The binder covers a patch of its target where a helix lies beside a β-strand, mixing nonpolar side chains with polar and charged ones. The target is a putative AsnC-family transcriptional regulator from Pseudomonadota.

Target sequence: MTDAIDQLLINALMEDSRRSLKALAQISGLSAPSVSERLRRLEERGVLRGYTVEVDPRSFGYQLQAIVRIRPLPGQLQEVERQIVAIPEFTECDKVTGEDCFIARLHVRSMEQLDTLLDRLNVLAETNTAIIKKTPVKRRLPPME

The binder is a 63-residue miniprotein with a helix and three strands.

Starting sequence: RRIIITVTNDDDDEDSDRILAIFRRWRRRRRRRLRRGRRRYRFFSTVSSSGGSTTYTFYFYFD

In silico complex, binder last:
């Protein structure tokens, strides 16, 4: 699916996504047109899905993060999912196997905001919230090999 | 149906101190709201300490 050159380019972009074609060519030993073509193919195949920026939510007053386990009441699974999707303070959410349960990451500006959001969900679900102290590993790519 | 909130404070950790200060203010305000509110919550908490860490778990039960 990807060869060693592709992996080198991916690693280089993960270190600094603003690297130019010229810099990538120097790193890979290819011409800039060859690098451009490889990147185009990686994008077409969905291997390289996009470029983004990382922003610290604390800059916008989000002082707290929490992991929230959400267990819908019987018959409420789809409505709870819809509510989670509609609440932008949830930045990630996974529905996990086993008992019907969502595990979500929540950013709030205050405990009052957290309390309000949890009360809203509690109409339809039980919740178990752990306040995040630290995130030793941010989202990253697992090993390519 | 339950709401459970867990907060941990580690000694000598600035992030823990900040979180604990925010939590203590919220707990004081939440307690006042329960006294003035029309909803009944059964509420209790547990505290456990181990090796310089203190964990607070709050249980809110209603209906």
């Amino acid at each position: 699916m990807t060869d060693a050159i592709d992996q080198l380019l991916i690693n280089a972009l993960m270190e600094d996504s603003r690297r130019s074609l010229k810099a990538l060519a120097q790193i890979s030993g290819l011409s800039a047109p060859s690098v451009s073509e490889r990147l185009r193919r990686l994008e077409e195949r969905g291997v390289l899905r996009g470029y983004t920026v990382e922003v610290d939510p604390r800059s916008f007053g989000y002082q707290l993060q929490a992991i929230v386990r959400i267990r819908p009441l019987p018959g409420q699974l789809q409505e709870v999912e819809r509510q989670i999707v509609a609440i932008p303070e949830f930045t990630e959410c996974d529905k996990v196997t086993g008992e019907d349960c969502f595990i979500a990451r929540l950013h709030v500006r205050s405990m009052e905001q957290l309390d309000t959001l949890l009360d809203r969900l509690n109409v339809l679900a039980e919740t178990n919230t752990a306040i995040i102290k630290k995130t030793p590993v941010k989202r990253r790519l697992p090993p390519m090999e | 149906r339950r709401i459970i909130i867990t907060v941990t404070n580690d000694d000598d950790d600035e992030d823990s101190d900040r979180i604990l200060a925010i939590f203590r203010r919220w707990r004081r305000r939440r307690r006042r709201r329960l006294r003035r509110g029309r909803r009944r919550y059964r509420f209790f908490s547990t505290v456990s300490s181990s090796g310089g860490s203190t964990t607070y778990t709050f249980y809110f039960y209603f209906d």

Nothing here has been assayed: all structures and effects on binding are predictions. Each variant is made from the best design so far, called the parent, and compared with it.

## Variant 1: I5V

I5V trims a methyl group from Ile5 in the binder's first strand. The starting design has no reliable placement on the target, so its contacts are unknown. What's the verdict on I5V?

Unfavourable, with weaker predicted binding. The variant cannot be placed reliably either, so no contact explains the loss.

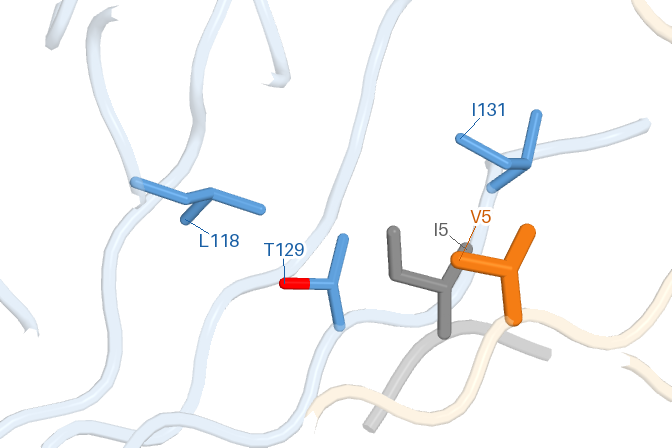
I5V with the old side chain in gray, the new one in orange, and target Leu118, Thr129 and Ile131 in blue. These views use one predicted model apiece and draw its polar contacts as dashes; some don't hold up in repeat predictions, and the text doesn't count them.

## Variant 2: R29H, F62S

R29H replaces an arginine in the binder's helix, and F62S removes an aromatic ring from its third strand. Can this variant out-bind the parent?

No, it is predicted to fall short. Its position is uncertain, and either substitution could be responsible.

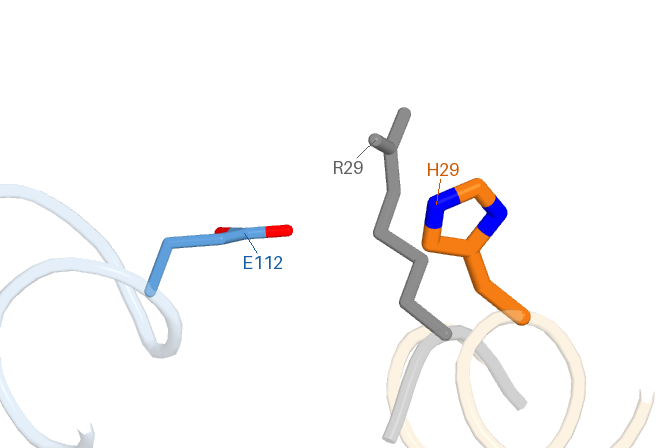
R29H with target Glu112.

## Variant 3: I5F, R18P

I5F enlarges a side chain in the binder's first strand, while R18P puts proline in its helix. Does the pair give better affinity than the parent has?

No, poorer predicted affinity. Proline tends to disrupt helices, but without a dependable complex, a poorly fitting phenylalanine is also possible.

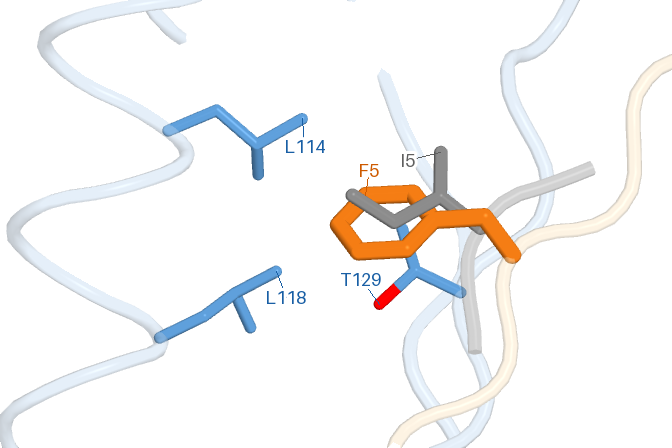
I5F with target Leu114, Leu118 and Thr129.

## Variant 4: R30I, F62Y

R30I makes a charged position in the binder's helix nonpolar, and F62Y adds a hydroxyl in its third strand. Does this weaken or strengthen the association?

It does neither appreciably in the prediction, so the parent stays. The binding mode remains unresolved.

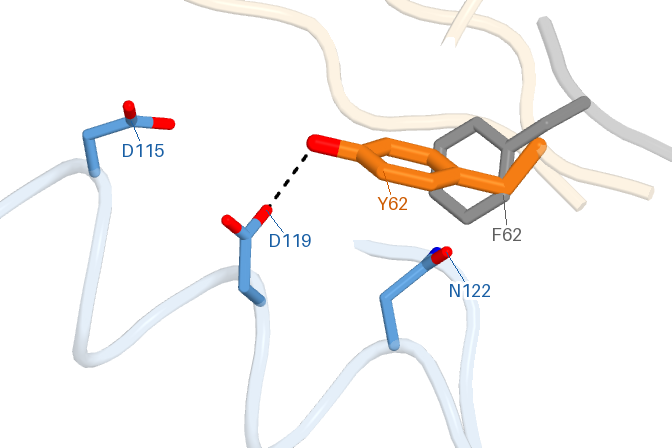
F62Y with target Asp115, Asp119 and Asn122.

## Variant 5: I4T, F62L

I4T brings a polar group into the binder's first strand, and F62L exchanges the ring in its third for an aliphatic chain. Is this variant going to bind worse?

Yes, worse, as modelled. No trustworthy contacts are available to say why.

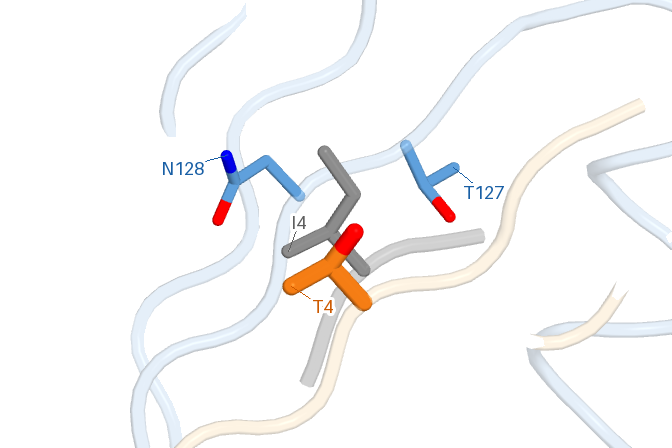
I4T with target Thr127 and Asn128.

## Variant 6: D15H, R33H

D15H and R33H replace opposite charges in the binder's helix with histidines. Does this variant still hold onto the target as well as before?

Yes, about as well, by prediction. It still has no clear docking position, and neither substitution is kept.

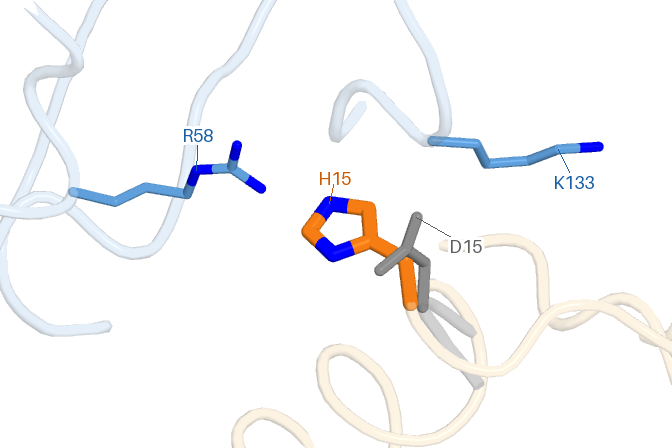
D15H with target Arg58 and Lys133.

## Variant 7: I4Y, W26I

I4Y adds an aromatic side chain to the binder's first strand, and W26I takes one from its helix. What's the verdict on the pair?

Unfavourable: computed binding weakens. With the interface undefined, the cause stays open.

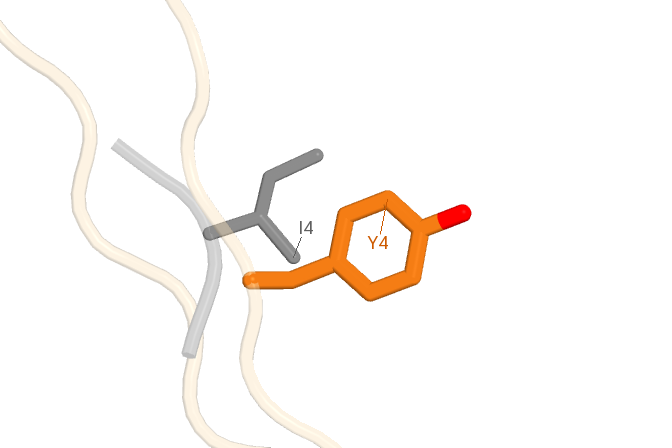
I4Y, with the parent laid onto the variant's pose and no target residue near enough to draw.

## Variant 8: F23L

F23L keeps a position in the binder's helix nonpolar but makes it smaller. Can this variant out-bind the parent?

No, its predicted binding falls short. The ring may support the fold or the interface, but the complex is too uncertain to tell.

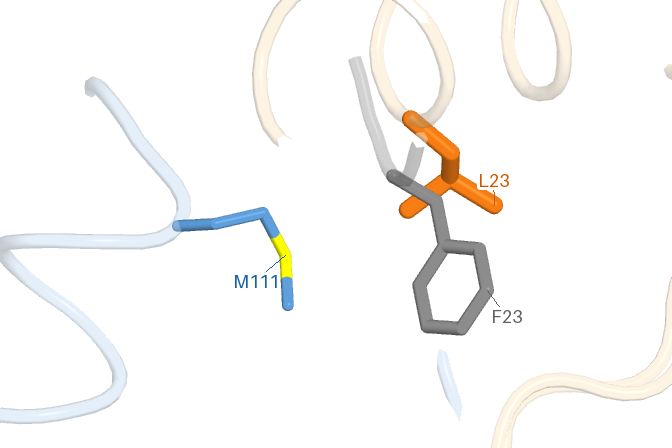
F23L with target Met111.

## Variant 9: R1A, D13L

R1A shortens the residue that opens the binder's first strand, and D13L makes an acidic loop position nonpolar. Do they give the binder better affinity?

No, poorer affinity is expected. There are no reliable contacts to account for it.

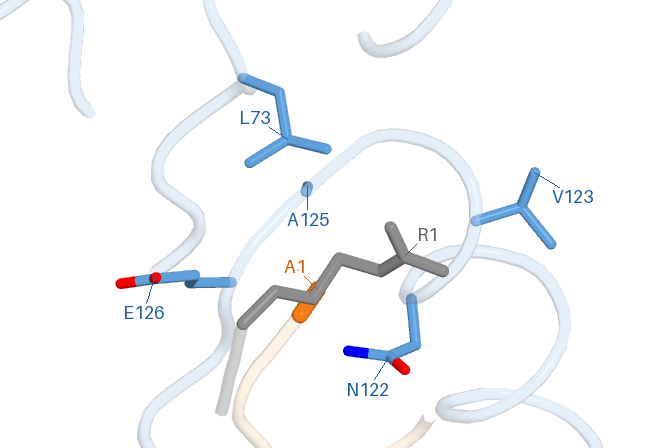
R1A with target Leu73, Asn122, Val123, Ala125 and Glu126.

## Variant 10: I4V, F44S

I4V and F44S shrink nonpolar side chains in the binder's first and second strands. Does this weaken or strengthen the association?

It weakens the modelled association. Lost packing within the binder is conceivable, though no settled complex supports an explanation.

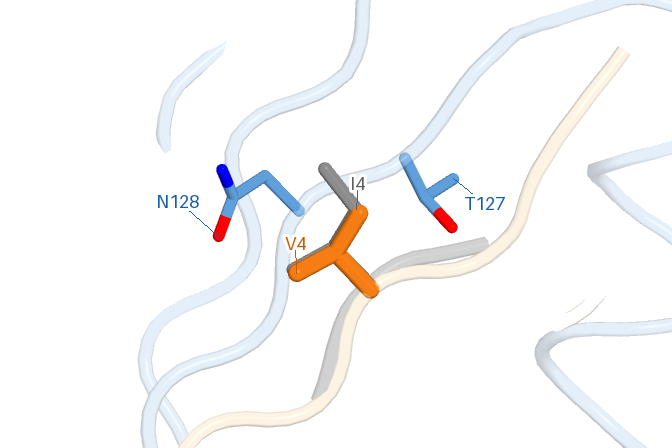
I4V with target Thr127 and Asn128.

## Variant 11: T6S, R30K

T6S removes a methyl group in the binder's first strand, and R30K changes a helix side chain while keeping its positive charge. Neither old residue has known target contacts. Is this variant going to bind worse?

No, it is predicted to bind better, and it becomes the parent. The binder now takes a definite position. Its Ser6 forms backbone hydrogen bonds with target Thr129 and Ile131, pairing strand against strand, while its Lys30 rests against target Asp115 in a salt bridge. Securing both strand and helix plausibly helps, but threonine could make the same backbone bonds, and neither substitution can be credited alone.

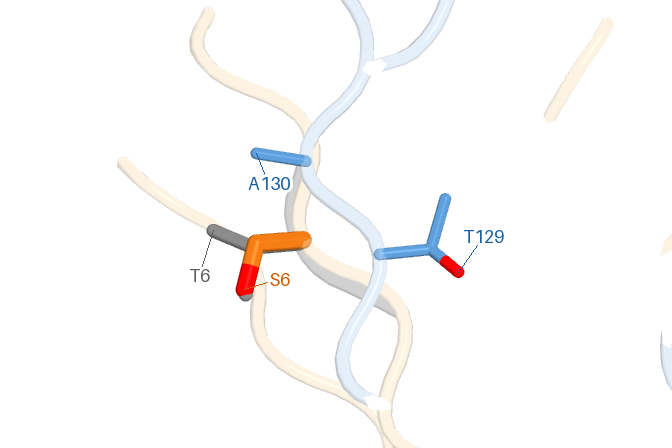
T6S with target Thr129 and Ala130.

## Variant 12: I4T, G37S

I4T alters binder Ile4, which pairs its backbone with target Thr127 and Thr129 and lies against Asn128. G37S changes a binder loop residue with no lasting target contact. Does this variant hold on as well as the parent?

No, it is predicted to hold on less well, and its placement becomes uncertain. Threonine may pack less effectively, but every substitution tried at position 4 comes with another, so the blame cannot be assigned.

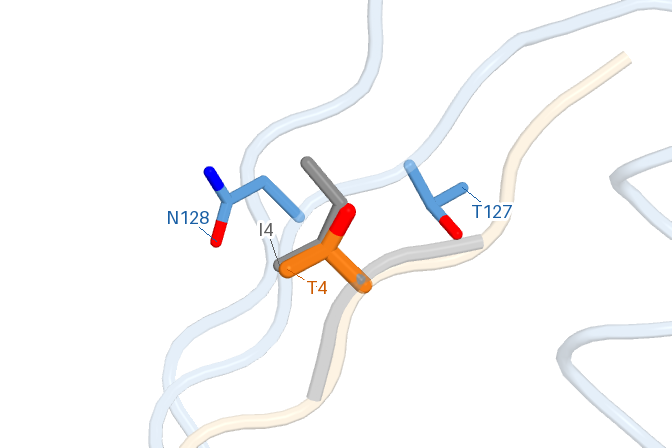
I4T with target Thr127 and Asn128.

## Variant 13: I5Q, R18S

Binder Ile5 sits against target Leu118, and Arg18 in the binder's helix just grazes target Gln63. What's the verdict on I5Q with R18S?

Strongly unfavourable, with much weaker predicted binding. The defined binding mode disappears. A polar amide probably suits the target's leucine poorly, although serine could also destabilize the binder's helix.

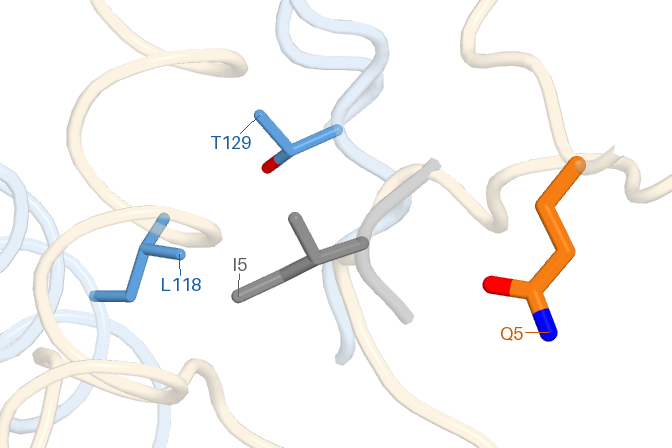
I5Q with target Leu118 and Thr129, the variant laid onto the parent's pose.

## Variant 14: I3M, I19Q

Ile3 in the binder's first strand touches target Leu118 and Asn122, and Ile19 in its helix touches target Leu64. Do I3M and I19Q give better affinity than the parent has?

Yes, better predicted affinity, and both are carried forward. Met3 keeps the contact with target Leu118, and Gln19 hydrogen-bonds to the backbone of target Ile132. Elsewhere, binder Ile5 reaches target Met111, Trp26 hydrogen-bonds to target Asp115, and Phe62 meets target Asn122, while binder Arg1 and Arg2 lose some contacts. A flexible methionine and a new polar anchor may let the binder settle more favourably, though their contributions cannot be separated.

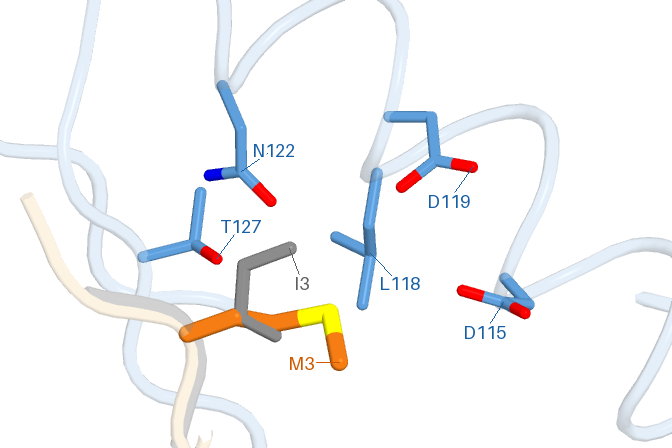
I3M with target Asp115, Leu118, Asp119, Asn122 and Thr127.

## Variant 15: R2I, S6H

Binder Arg2 forms a salt bridge with target Glu126 and pairs its backbone with target Thr127. Further along the strand, Ser6 pairs with target Thr129 and Ile131. Do R2I and S6H weaken or strengthen the association?

They weaken it greatly in the prediction. The pairing survives, and His6 adds contacts with target Asn128 and Ala130, but Ile2 cannot make the salt bridge. Binder Ile5 also loses target Met111, Val7 loses target Ile131, and Trp26 loses its hydrogen bond to target Asp115. The missing charge, a shift forced by the bulkier histidine, or both may be responsible.

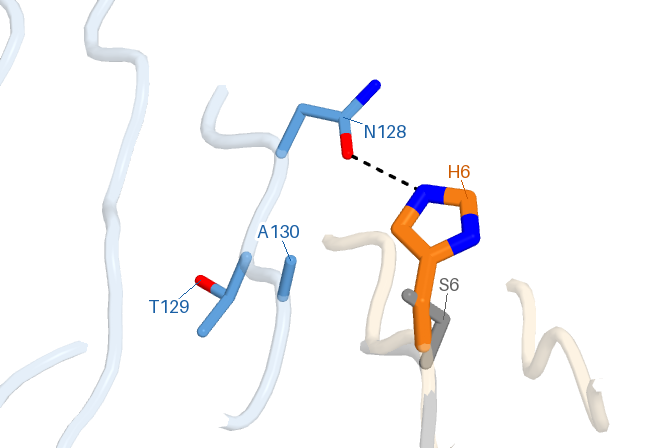
S6H with target Asn128, Thr129 and Ala130.

## Variant 16: D10E, R33Y

Asp10 in the binder's first strand forms a salt bridge with target Lys133, and Arg33 in its helix forms another with target Asp115. Is the D10E, R33Y variant going to bind worse?

Yes, far worse, as computed. Glu10 keeps its bridge, but Tyr33 finds no steady partner. Binder Ile5, Gln19 and Trp26 lose contacts with target Met111, Ile132 and Glu112, respectively. Removing a positive charge beside the acidic target helix is a plausible cause, though the longer glutamate might also displace the binder.

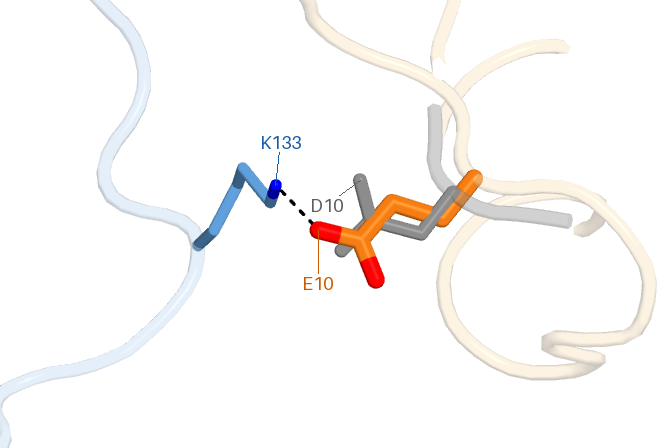
D10E with target Lys133.

## Variant 17: D15E, I22L

In the binder's helix, Asp15 has no consistent target contact, and Ile22 only brushes target Leu64 and Met111. With D15E and I22L, does the binder still hold on as well as before?

Yes, and even better by prediction, making this the new parent. Glu15 lightly touches target Gln63, Leu22 nestles against target Leu64, and binder Gln19 gains contact with target Ile131. Leucine's shape may fit this nonpolar patch better, and both new residues favour helices more than the old ones, so either could contribute.

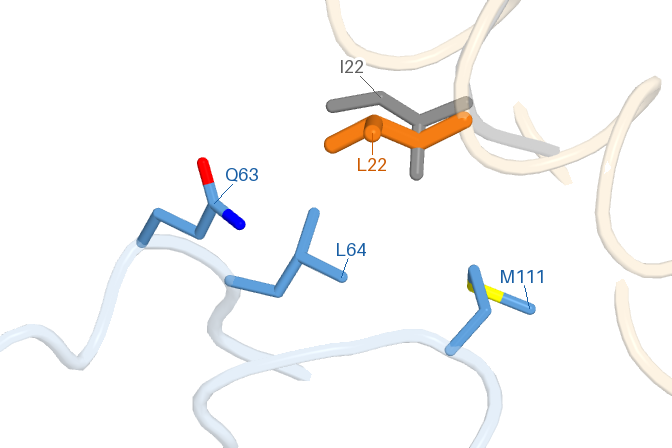
I22L with target Gln63, Leu64 and Met111.

## Variant 18: I5V

Binder Ile5 now lies against Met111, Leu114 and Leu118 of the target helix. Can the I5V variant out-bind this parent?

No, it is predicted to fall short. Val5 only skims target Leu118 and Thr129. Although some contacts appear elsewhere, binder Gln19 loses target Ile131 and Ile132, and Leu22 loses target Leu64. Valine seems too short to fill this nonpolar site, consistent with its effect on the starting design.

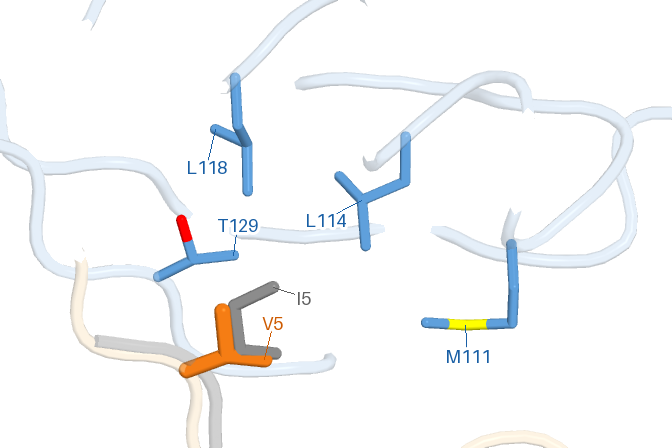
I5V with target Met111, Leu114, Leu118 and Thr129.

## Variant 19: F62Y

Phe62 in the binder's third strand rests on target Asn122. Does F62Y give better affinity than the parent has?

Yes, better predicted affinity, and the substitution is kept. Tyr62 preserves the packing and adds hydrogen bonds to target Asp119 and Asn122, so the new hydroxyl probably explains the gain. F62Y brings no net benefit in variant 4, perhaps because that binder lacks a settled position or because R30I offsets it.

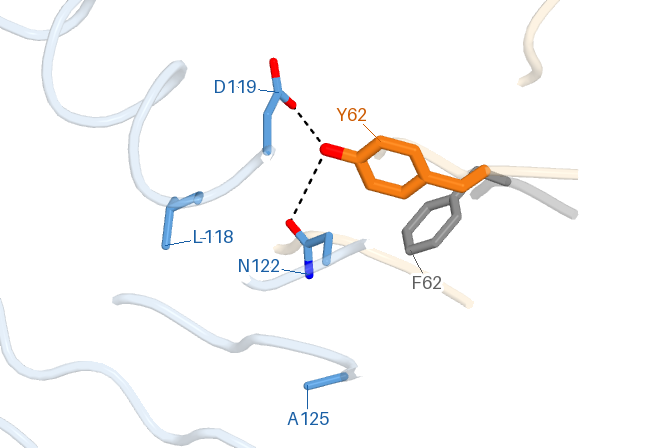
F62Y with target Leu118, Asp119, Asn122 and Ala125.

## What the target wants

Variant 19 is the best design overall. It carries I3M, T6S, D15E, I19Q, I22L, R30K and F62Y, has a confidently modelled interface, and is predicted to bind far better than the start.

Final sequence: RRMIISVTNDDDDEESDRQLALFRRWRRRKRRRLRRGRRRYRFFSTVSSSGGSTTYTFYFYYD

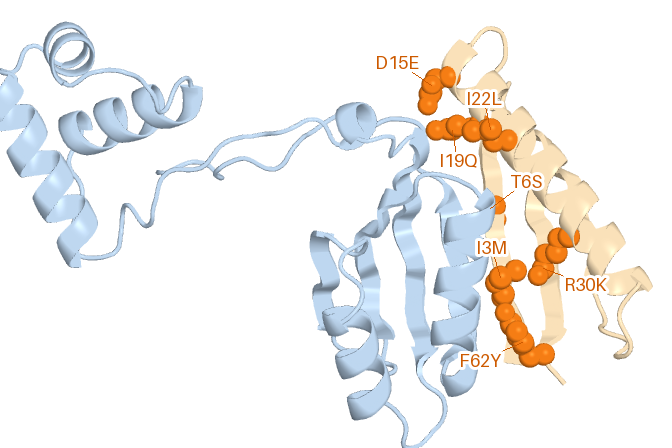
The final complex, with the target pale blue, the binder pale orange and side chains that differ from the start as orange spheres.

The predictions favour a binder strand that pairs with target Thr127, Thr129 and Ile131 through the backbone of positions 2, 4 and 6. The alternating positions call for nonpolar side chains: Met3 against target Leu118, Val7 against target Ile131, and Ile5 against target Met111, Leu114 and Leu118. In the binder's helix, Leu22 covers target Leu64, while Trp26 covers target Met111 and hydrogen-bonds to target Asp115.

Around this core, they favour complementary charges, with binder Arg2, Arg29 and Lys30 facing target Glu126, Glu112 and Asp115, and binder Asp10 facing target Lys133. Hydrogen-bonding side chains suit the edges, where Gln19 reaches the backbone of target Ile132 and Tyr62 reaches target Asp119 and Asn122.

The clearest change to avoid is shrinking binder Ile5, and F23L is also unfavourable in the starting design. Paired substitutions argue more tentatively against a polar residue at binder position 5, bulk at 6, replacing Ile4, or removing the positive charge at 2 or 33.